The binder covers a patch of target surface where short stretches of strand meet their neighbouring loops, with a few helix residues alongside. The target is a fluoroacetyl-CoA-specific thioesterase-like domain-containing protein from Actinomycetota, and the binder is a 119-residue nanobody. All structures and outcomes here are computed predictions rather than measurements.

Target sequence: MTVETGMRGEATLVVTEADTACALGSGDIDVLGTPRLIALCEEATMAALVGSLEANSSSVGMRIRVDHLQPTPVGAQVSAEATLEKIDGRRLTFTVSVSDSGGLVAAGKITRVLIDRDKFMGKCCSTN

Starting nanobody: QVQLVESGGGLVQAGGSLRLSCTASGRTSSIYGMAWFRQAPGKEREFLATVLWKSGKTYYMDSVKGRFTISRDKGKNTVYLQMDSLKPEDTAVYYCTAILEGRPNKLYWGQGTQVTVSS

Predicted structure:
């Protein structure tokens, strides 16, 4: 499998109360919480990599720079799009955006790091 | 799956009122909430309002707050949109949607009902 710049991924979310800033503890307002929006962007980056990694490989989030520009109410739908912009060794930099029916909701960049599953887990989590 | 059927659309003069209805059938026991969207010709679909099925809590876009009221009748599996003080700008196809428990990434859509507001 090969990872190439220009790969795209998408993810969608219909906002429920569980996704609000209030429910997530990141604020006290009943709109889409920024932590959930960031997770949606990461879902889009993962979707961009589907079928491109070796079986024992994965990726982890490293850097997130996303501006959350517009609120989204419960019941509305948002879509995230990620495009692989740059490959620097194991670092994959994506341009991400999130839109709803009213236009742009968020934009920014996310860096993921390619990892070997067993080596990564070994460093993090000692086995017996 | 759920099927959604809207009704109550039509022609109305500016300043008038209309009440839209949408009845859900099929696997309605898992409805989390129902909502209304609209789409004017040449424009994207616009979210208007949501009602949560269990709590009855409502959420509105600012553009329709005070003029439109969403409500539901759980016994009839029906959501309503009461539209007052209608303006020509409200002319659109109005769509009912449903959100199901366990399927939070998908909206189920009706076929829409036309509302035309004449000046």
């Amino acid at each position: 499998m090969t990872v190439e710049t220009g790969m795209r991924g998408e993810a969608t979310l219909v906002v429920t109360e569980a996704d609000t800033a209030c429910a997530l503890g990141s604020g006290d307002i009943d709109v889409l919480g920024t932590p959930r929006l960031i997770a949606l962007c990461e879902e889009a980056t993962m979707a961009a990599l589907v079928g491109s990694l070796e079986a024992n490989s994965s990726s982890v989030g490293m850097r997130i720079r996303v501006d959350h520009l517009q609120p989204t109410p419960v019941g509305a739908q948002v879509s995230a799009e990620a495009t692989l912009e740059k490959i620097d060794g194991r670092r994959l930099t994506f341009t991400v955006s999130v839109s709803d029916s009213g236009g742009l909701v968020a934009a920014g960049k996310i860096t993921r790091v390619l990892i070997d599953r067993d080596k990564f887990m070994g460093k993090c989590c000692s086995t017996n | 799956q759920v099927q959604l059927v809207e009704s109550g659309g039509g022609l109305v003069q500016a300043g008038g009122s209309l009440r839209l209805s949408c009845t859900a059938s099929g696997r309605t026991s898992s409805i989390y909430g129902m909502a209304w969207f609209r789409q004017a010709p040449g424009k994207e679909r616009e979210f208007l309002a949501t009602v949560l099925w269990k709590s009855g809590k409502t959420y509105y876009m600012d553009s329709v707050k005070g003029r439109f009221t969403i409500s539901r009748d759980k016994g009839k599996n029906t959501v309503y949109l009461q539209m007052d003080s209608l303006k020509p700008e409200d002319t659109a196809v109005y769509y009912c949607t449903a959100i199901l428990e366990g399927r939070p990434n998908k909206l189920y859509w009706g076929q829409g009902t036309q509302v035309t507001v004449s000046s």

Numbering runs sequentially along each chain, not by an antibody scheme. At the start, the nanobody's CDR1 and CDR2 loops gather around target Glu17, its CDR3 lies against target Val14, and its framework Phe47 covers target Pro73, Gly75 and Ala76. Every substitution is in the binder, and each design is built from and compared with the best so far, called the reference.

## Design 1: p.Leu52Ile

Q: Is the nanobody predicted to bind better with p.Leu52Ile?

A: Yes, better. This CDR2 position rests against target Glu17 as either leucine or isoleucine, while nearby binder Lys57 loses its salt bridge to that glutamate. Moving the side chain's branch closer to the backbone may improve the local fit, but the contacts do not explain the gain. This design becomes the reference.

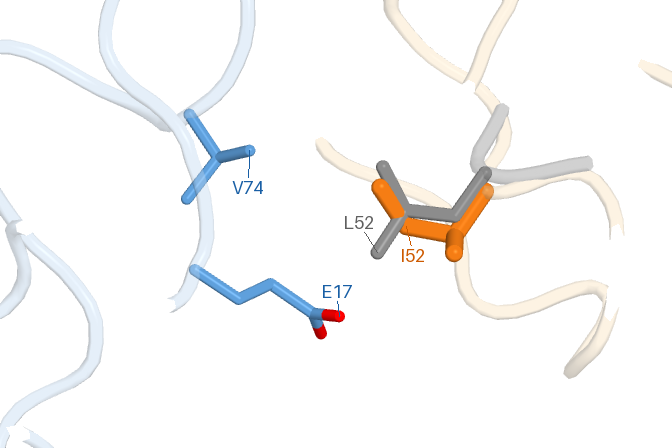
Close-up of p.Leu52Ile, with the old side chain in gray, the new one in orange, and target Glu17 and Val74 in blue. In every panel, a dashed line is a polar contact in that particular model; the description keeps to bonds found in a majority of the models.

## Design 2: p.Leu107Phe

Q: Can the p.Leu107Phe variant out-bind the reference?

A: No, it is predicted to fall far short. Leu107 in CDR3 makes a hydrophobic contact with target Val14, and with phenylalanine the binder cannot be placed reliably. The larger, wholly nonpolar side chain may fit this spot poorly. Leucine stays.

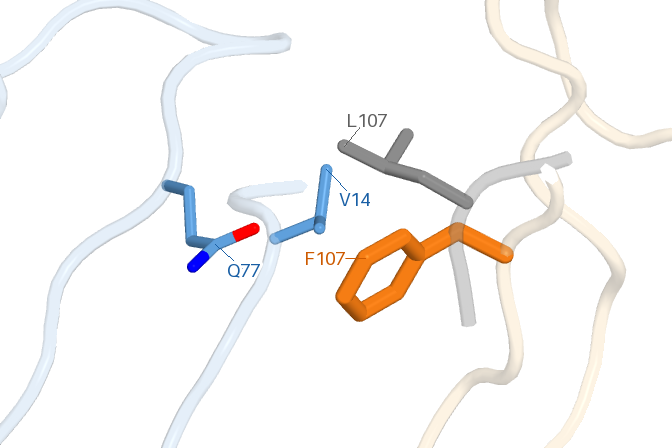
The p.Leu107Phe substitution beside target Val14 and Gln77.

## Design 3: p.Tyr59Leu

Q: Is p.Tyr59Leu better, worse or the same for predicted binding?

A: Far worse. Tyr59 in CDR2 hydrogen-bonds to target Glu17 and lies against both it and target Val74. The leucine variant has no dependable binding arrangement. Leucine is hydrophobic but has neither the hydroxyl nor the flat ring, and either loss could matter. The reference is unchanged.

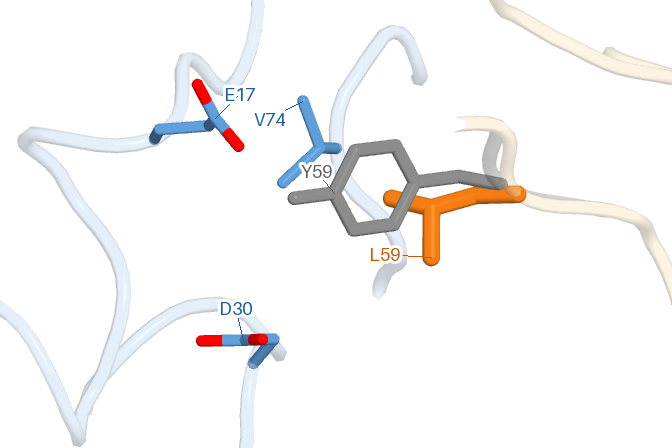
The p.Tyr59Leu variant laid onto the reference pose, with target Glu17, Asp30 and Val74.

## Design 4: p.Ile99Val

Q: Is p.Ile99Val likely to harm binding?

A: Yes, the predicted harm is large. Ile99 in CDR3 touches target Val14, and with valine the binder's placement becomes uncertain. Valine is only one carbon smaller, which suggests that this position needs enough reach to meet the target strand. The substitution is dropped.

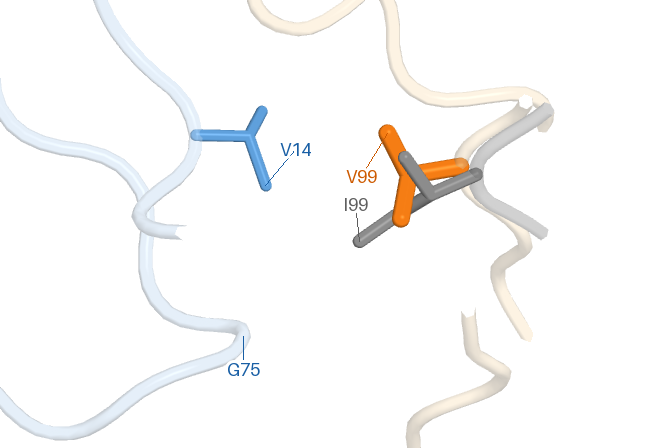
The p.Ile99Val substitution near target Val14 and Gly75.

## Design 5: p.Thr50Met

Q: Would you expect p.Thr50Met to destabilise the complex?

A: Yes, the modelled complex is less stable. Thr50 in CDR2 hydrogen-bonds to the backbone of target Val74 and sits against target Gly75. Methionine touches both residues but gives up that bond, and the backbone hydrogen bond from binder Arg45 to target Ser101 also disappears. Extra hydrophobic bulk seems a poor trade this close to the target loop, so threonine stays.

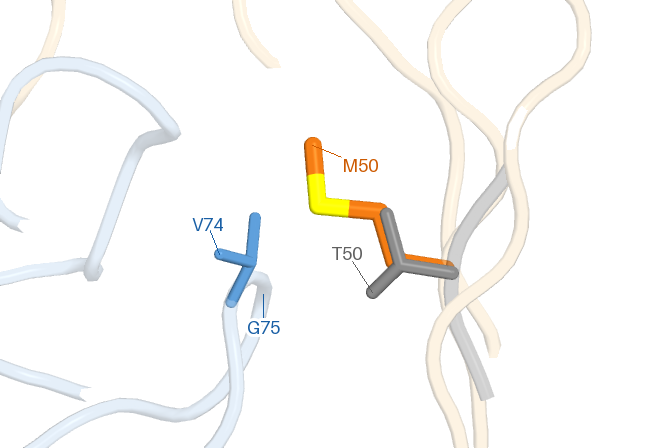
The p.Thr50Met substitution against target Val74 and Gly75.

## Design 6: p.Thr50Ser and p.Tyr59Gly

Q: Does predicted binding improve with p.Thr50Ser and p.Tyr59Gly together?

A: No, it gets far worse. No reliable complex emerges. Serine keeps a hydroxyl that could in principle bond to the backbone of target Val74, whereas glycine removes the whole side chain that met target Glu17 and Val74. That makes glycine the likelier culprit, though this design cannot separate the two CDR2 changes. Neither is kept.

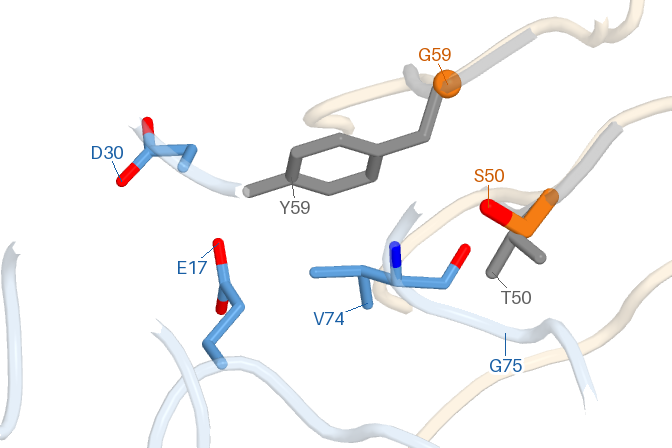
The variant with p.Thr50Ser and p.Tyr59Gly laid onto the reference pose, with target Glu17, Asp30, Val74 and Gly75.

## Design 7: p.Tyr59Ser

Q: Can the p.Tyr59Ser variant out-bind the reference?

A: No, its predicted binding falls far short. Tyrosine's contacts with target Glu17 and Val74 give way to an uncertain placement. Serine has a hydroxyl, but holds it much closer to the backbone. Together with the leucine result, this suggests that the site favors a broad ring with a hydrogen-bonding tip. Tyr59 stays.

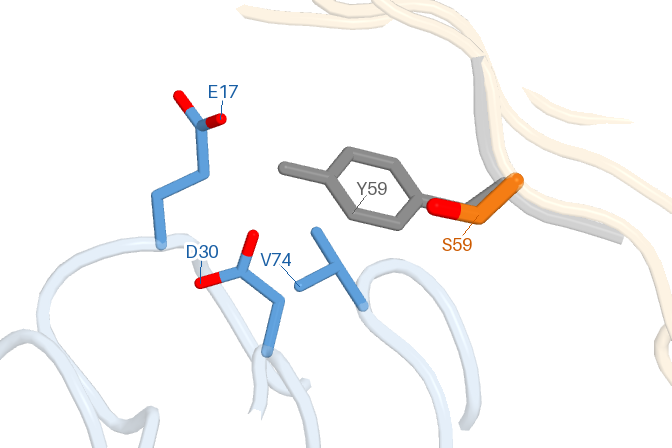
The p.Tyr59Ser variant superimposed on the reference pose, with target Glu17, Asp30 and Val74.

## Design 8: p.Ile99Tyr and p.Lys106Ser

Q: With p.Ile99Tyr and p.Lys106Ser, is predicted binding better, worse or the same?

A: Better. In CDR3, Tyr99 keeps the contact with target Val14 and extends to target Gly75. Position 106 has no lasting target contact as lysine or serine. The tyrosine's reach is a plausible explanation, but neither substitution is tested alone, so the credit belongs to the pair.

Other contacts shift too. Binder Asn105 gains a hydrogen bond to the backbone of target Val14, and binder Thr50 trades its hydrogen bond with target Val74 for close packing. Binder Arg103 comes near target Arg36, a potentially repulsive pairing. Both substitutions enter the reference.

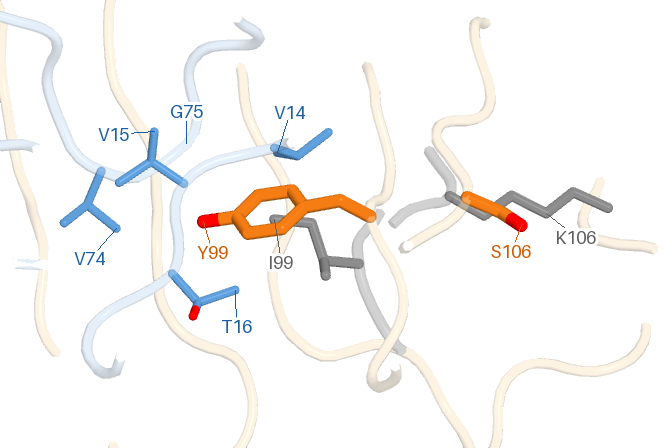
The p.Ile99Tyr and p.Lys106Ser substitutions, with target Val14, Val15, Thr16, Val74 and Gly75.

## Design 9: p.Arg103Lys

Q: Is p.Arg103Lys likely to harm binding?

A: Yes, it is predicted to be harmful. In the reference, CDR3's Arg103 sits near target Arg36, but it also touches target Leu13, hydrogen-bonds to target Thr16 and forms a salt bridge with target Asp19. Lysine keeps the charge yet holds no steady contact, so arginine's broad guanidinium group may be what counts.

Binder Asn105 also leaves target Val14 for a backbone hydrogen bond to target Thr12, while binder Pro104 gains a backbone-to-backbone bond with target Val14. Arginine stays.

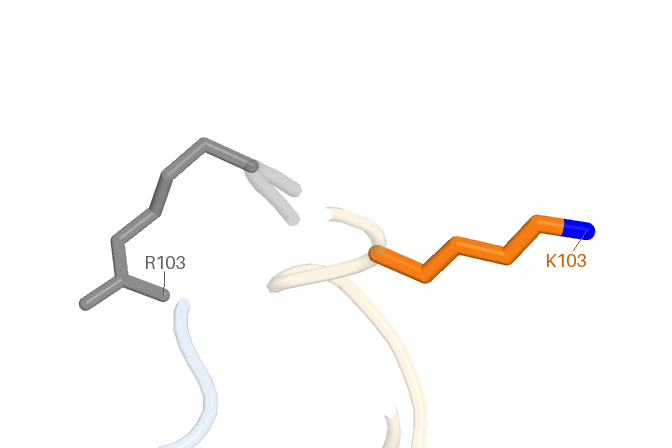
The p.Arg103Lys substitution, with the old binder laid onto the new pose and no target residue close enough to draw.

## Design 10: p.Arg103Ile

Q: Would you expect p.Arg103Ile to destabilise the complex?

A: Yes, the prediction is a less stable complex. Isoleucine loses arginine's contacts, and CDR3 shifts much as it does with lysine: Pro104 bonds to target Val14 and Asn105 moves to target Thr12. Removing the positive charge near target Arg36 apparently does not make up for what is lost. The reference stands.

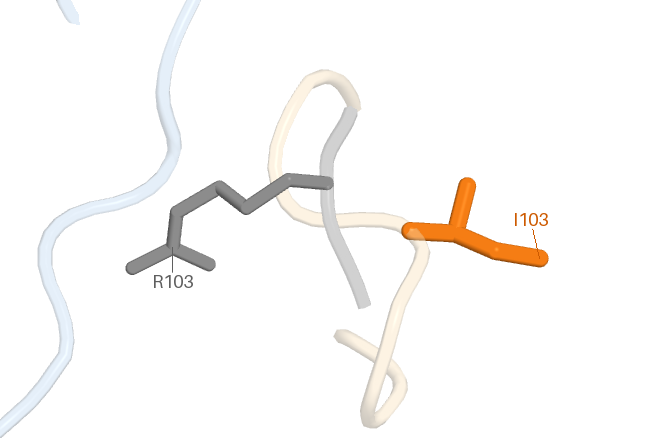
The p.Arg103Ile substitution, with the old binder superimposed on the new pose and no target residue within drawing range.

## Design 11: p.Ala35Asn

Q: Is the nanobody predicted to bind better with p.Ala35Asn?

A: No, far worse. Ala35, at the end of CDR1, only grazes target Gly75, yet the asparagine variant finds no convincing placement. A larger polar group may crowd the interface or disturb the nanobody's own packing. Alanine is retained.

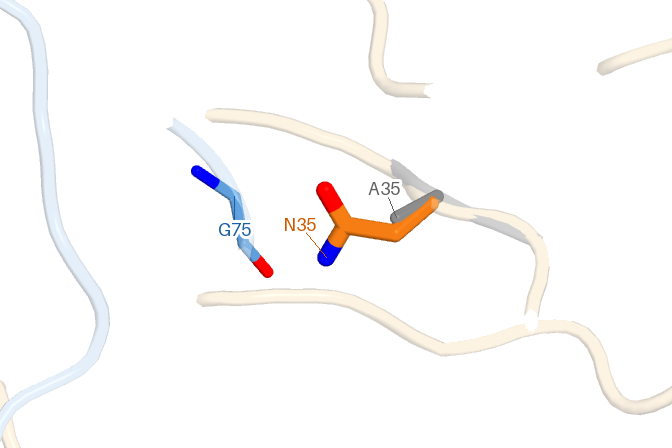
The p.Ala35Asn variant laid onto the reference pose, with target Gly75.

## Design 12: p.Ala35Pro

Q: Can the p.Ala35Pro variant out-bind the reference?

A: No, the prediction puts it far behind. Again the binding arrangement is uncertain, which alanine's faint contact with target Gly75 hardly explains. Proline restricts the backbone and removes its amide hydrogen, so it may distort the structure supporting the binding surface. Ala35 stays.

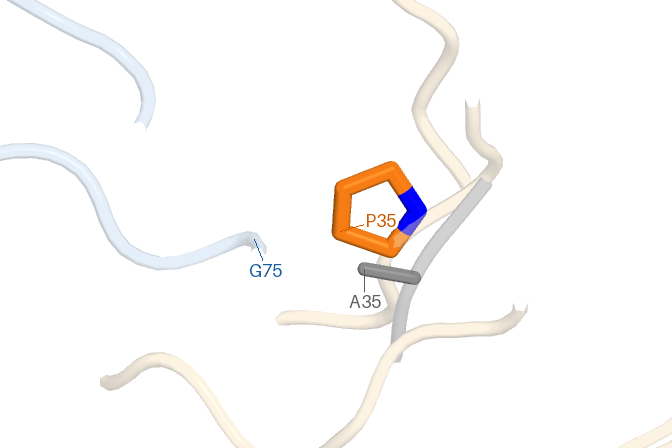
The p.Ala35Pro substitution near target Gly75.

## Design 13: p.Thr50Asp

Q: Is p.Thr50Asp better, worse or the same for predicted binding?

A: Far worse. Binder Thr50 now nestles against target Val74 and Gly75, and with aspartate no trustworthy complex forms in the model. Burying a carboxylate against this uncharged stretch of loop would probably cost favorable interactions with water and return little. The substitution is dropped.

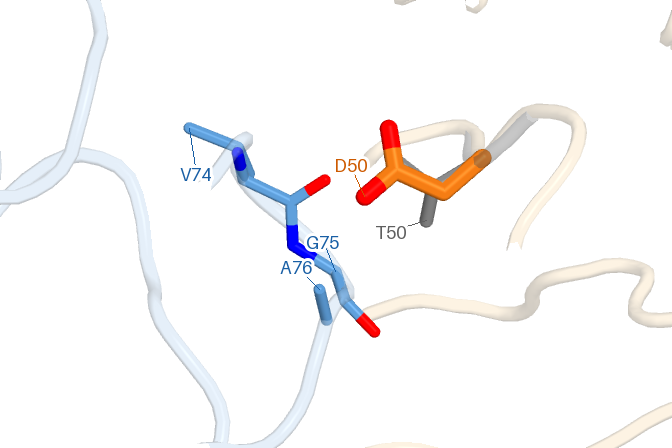
The p.Thr50Asp variant laid onto the reference pose, with target Val74, Gly75 and Ala76.

## Design 14: p.Asn105His

Q: Is p.Asn105His likely to harm binding?

A: Yes, it is expected to be very harmful. Asn105 in CDR3 rests on target Val14 and hydrogen-bonds to its backbone, while the histidine variant cannot be positioned with confidence. Histidine can form hydrogen bonds too, but its bulkier ring may not suit the geometry at this strand. Asparagine stays.

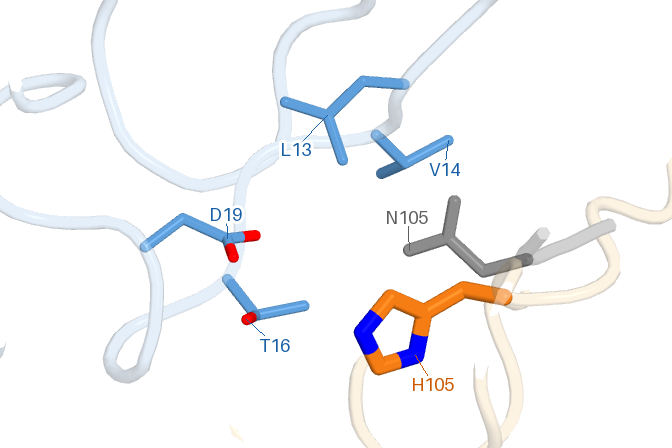
The p.Asn105His substitution, with target Leu13, Val14, Thr16 and Asp19.

## Design 15: p.Tyr99Thr and p.Asn105Ser

Q: Would you expect p.Tyr99Thr with p.Asn105Ser to destabilise the complex?

A: Yes, predicted stability drops sharply. Both original CDR3 residues contact target Val14, and Tyr99 also reaches target Gly75. Shortening both leaves the binder without a clear placement. This fits the idea that position 99 needs reach, but either substitution could be responsible. Neither is carried forward.

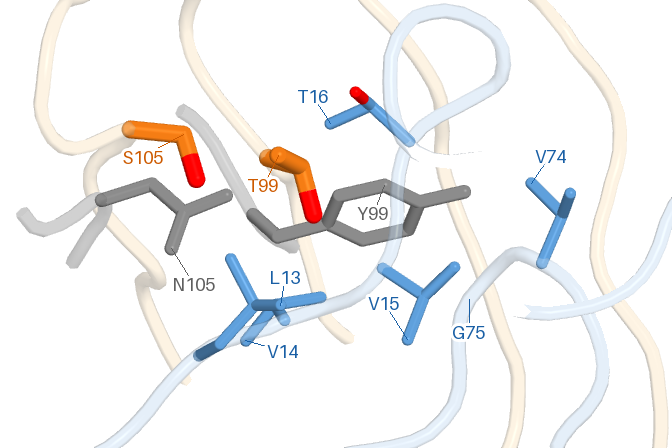
The p.Tyr99Thr and p.Asn105Ser substitutions, with target Leu13, Val14, Val15, Thr16, Val74 and Gly75.

## Design 16: p.Leu107His

Q: Does predicted binding improve with p.Leu107His?

A: Yes, it does. Leu107 in CDR3 lies against target Val14 and Gln77. Histidine gives up the latter contact, keeps the former and adds a hydrogen bond to the backbone of target Gly75. Phenylalanine fares badly here in an earlier reference, so the benefit plausibly comes from a smaller ring with a nitrogen able to bond. This design becomes the reference.

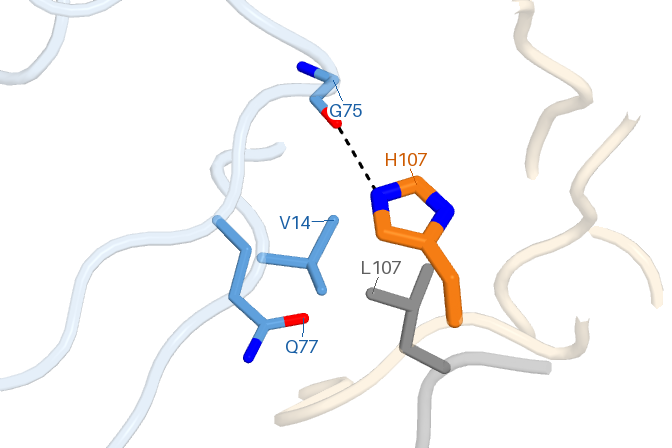
The p.Leu107His substitution beside target Val14, Gly75 and Gln77.

## Design 17: p.Tyr32Phe

Q: Can the p.Tyr32Phe variant out-bind the reference?

A: No, it is predicted to fall far short. Tyr32 in CDR1 leans on target Thr16 and hydrogen-bonds to both the backbone and side chain of target Glu17. Phenylalanine lacks only the hydroxyl, yet the binder's placement becomes unreliable, suggesting that those bonds are an important anchor. Tyrosine stays.

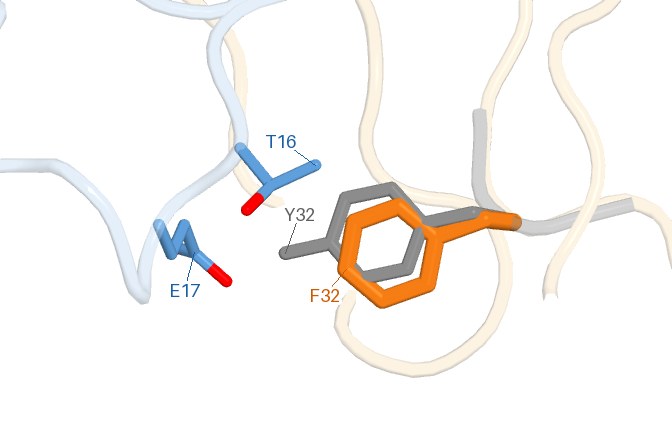
The p.Tyr32Phe variant laid onto the reference pose, with target Thr16 and Glu17.

## What this target wants

The best overall is design 16, carrying p.Leu52Ile, p.Ile99Tyr, p.Lys106Ser and p.Leu107His. Its predicted binding is far better than the starting nanobody's, with moderate confidence in the modelled interface.

Final nanobody: QVQLVESGGGLVQAGGSLRLSCTASGRTSSIYGMAWFRQAPGKEREFLATVIWKSGKTYYMDSVKGRFTISRDKGKNTVYLQMDSLKPEDTAVYYCTAYLEGRPNSHYWGQGTQVTVSS

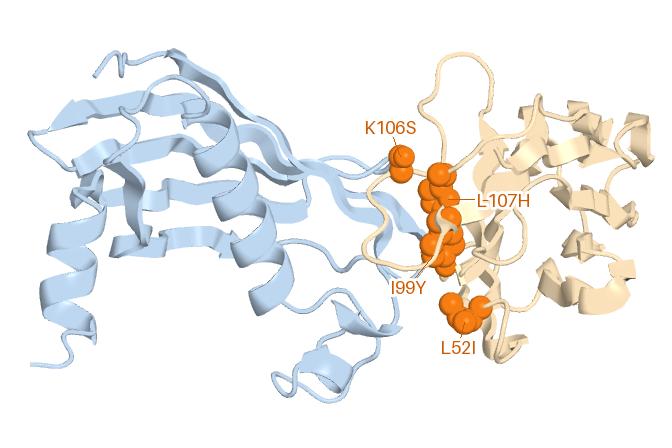
The whole final complex, with the target in pale blue, the binder in pale orange and the side chains that differ from the start as orange spheres.

Around target Glu17, the predictions favor tyrosines at binder positions 32 and 59, which combine ring contact with hydrogen bonding. Isoleucine is preferred to leucine at 52, and binder Lys57 pairs with target Asp30.

Over the target stretch from Pro73 to Ala76, they favor a close, uncharged surface: framework Phe47 and Met61, a compact threonine at 50 and a small alanine at 35. Between target Val14 and Gly75, they favor side chains that reach both, namely tyrosine at 99 (introduced together with Ser106) and a hydrogen-bonding histidine at 107.

Binder Arg103 and Asn105 outperform the replacements tried, although their contacts vary between models. In the final one, binder Pro104 and Asn105 make backbone hydrogen bonds with target Val14 and Thr12 respectively, while Arg103 shows only its proximity to target Arg36.

The predictions argue against removing the hydroxyl at binder position 32, shrinking 59 or 99, putting methionine or aspartate at 50, putting asparagine or proline at 35, and using histidine at 105 or phenylalanine at 107. Across this patch, they favor snug side chains that also supply hydrogen bonds to the target's exposed backbone and its Glu17.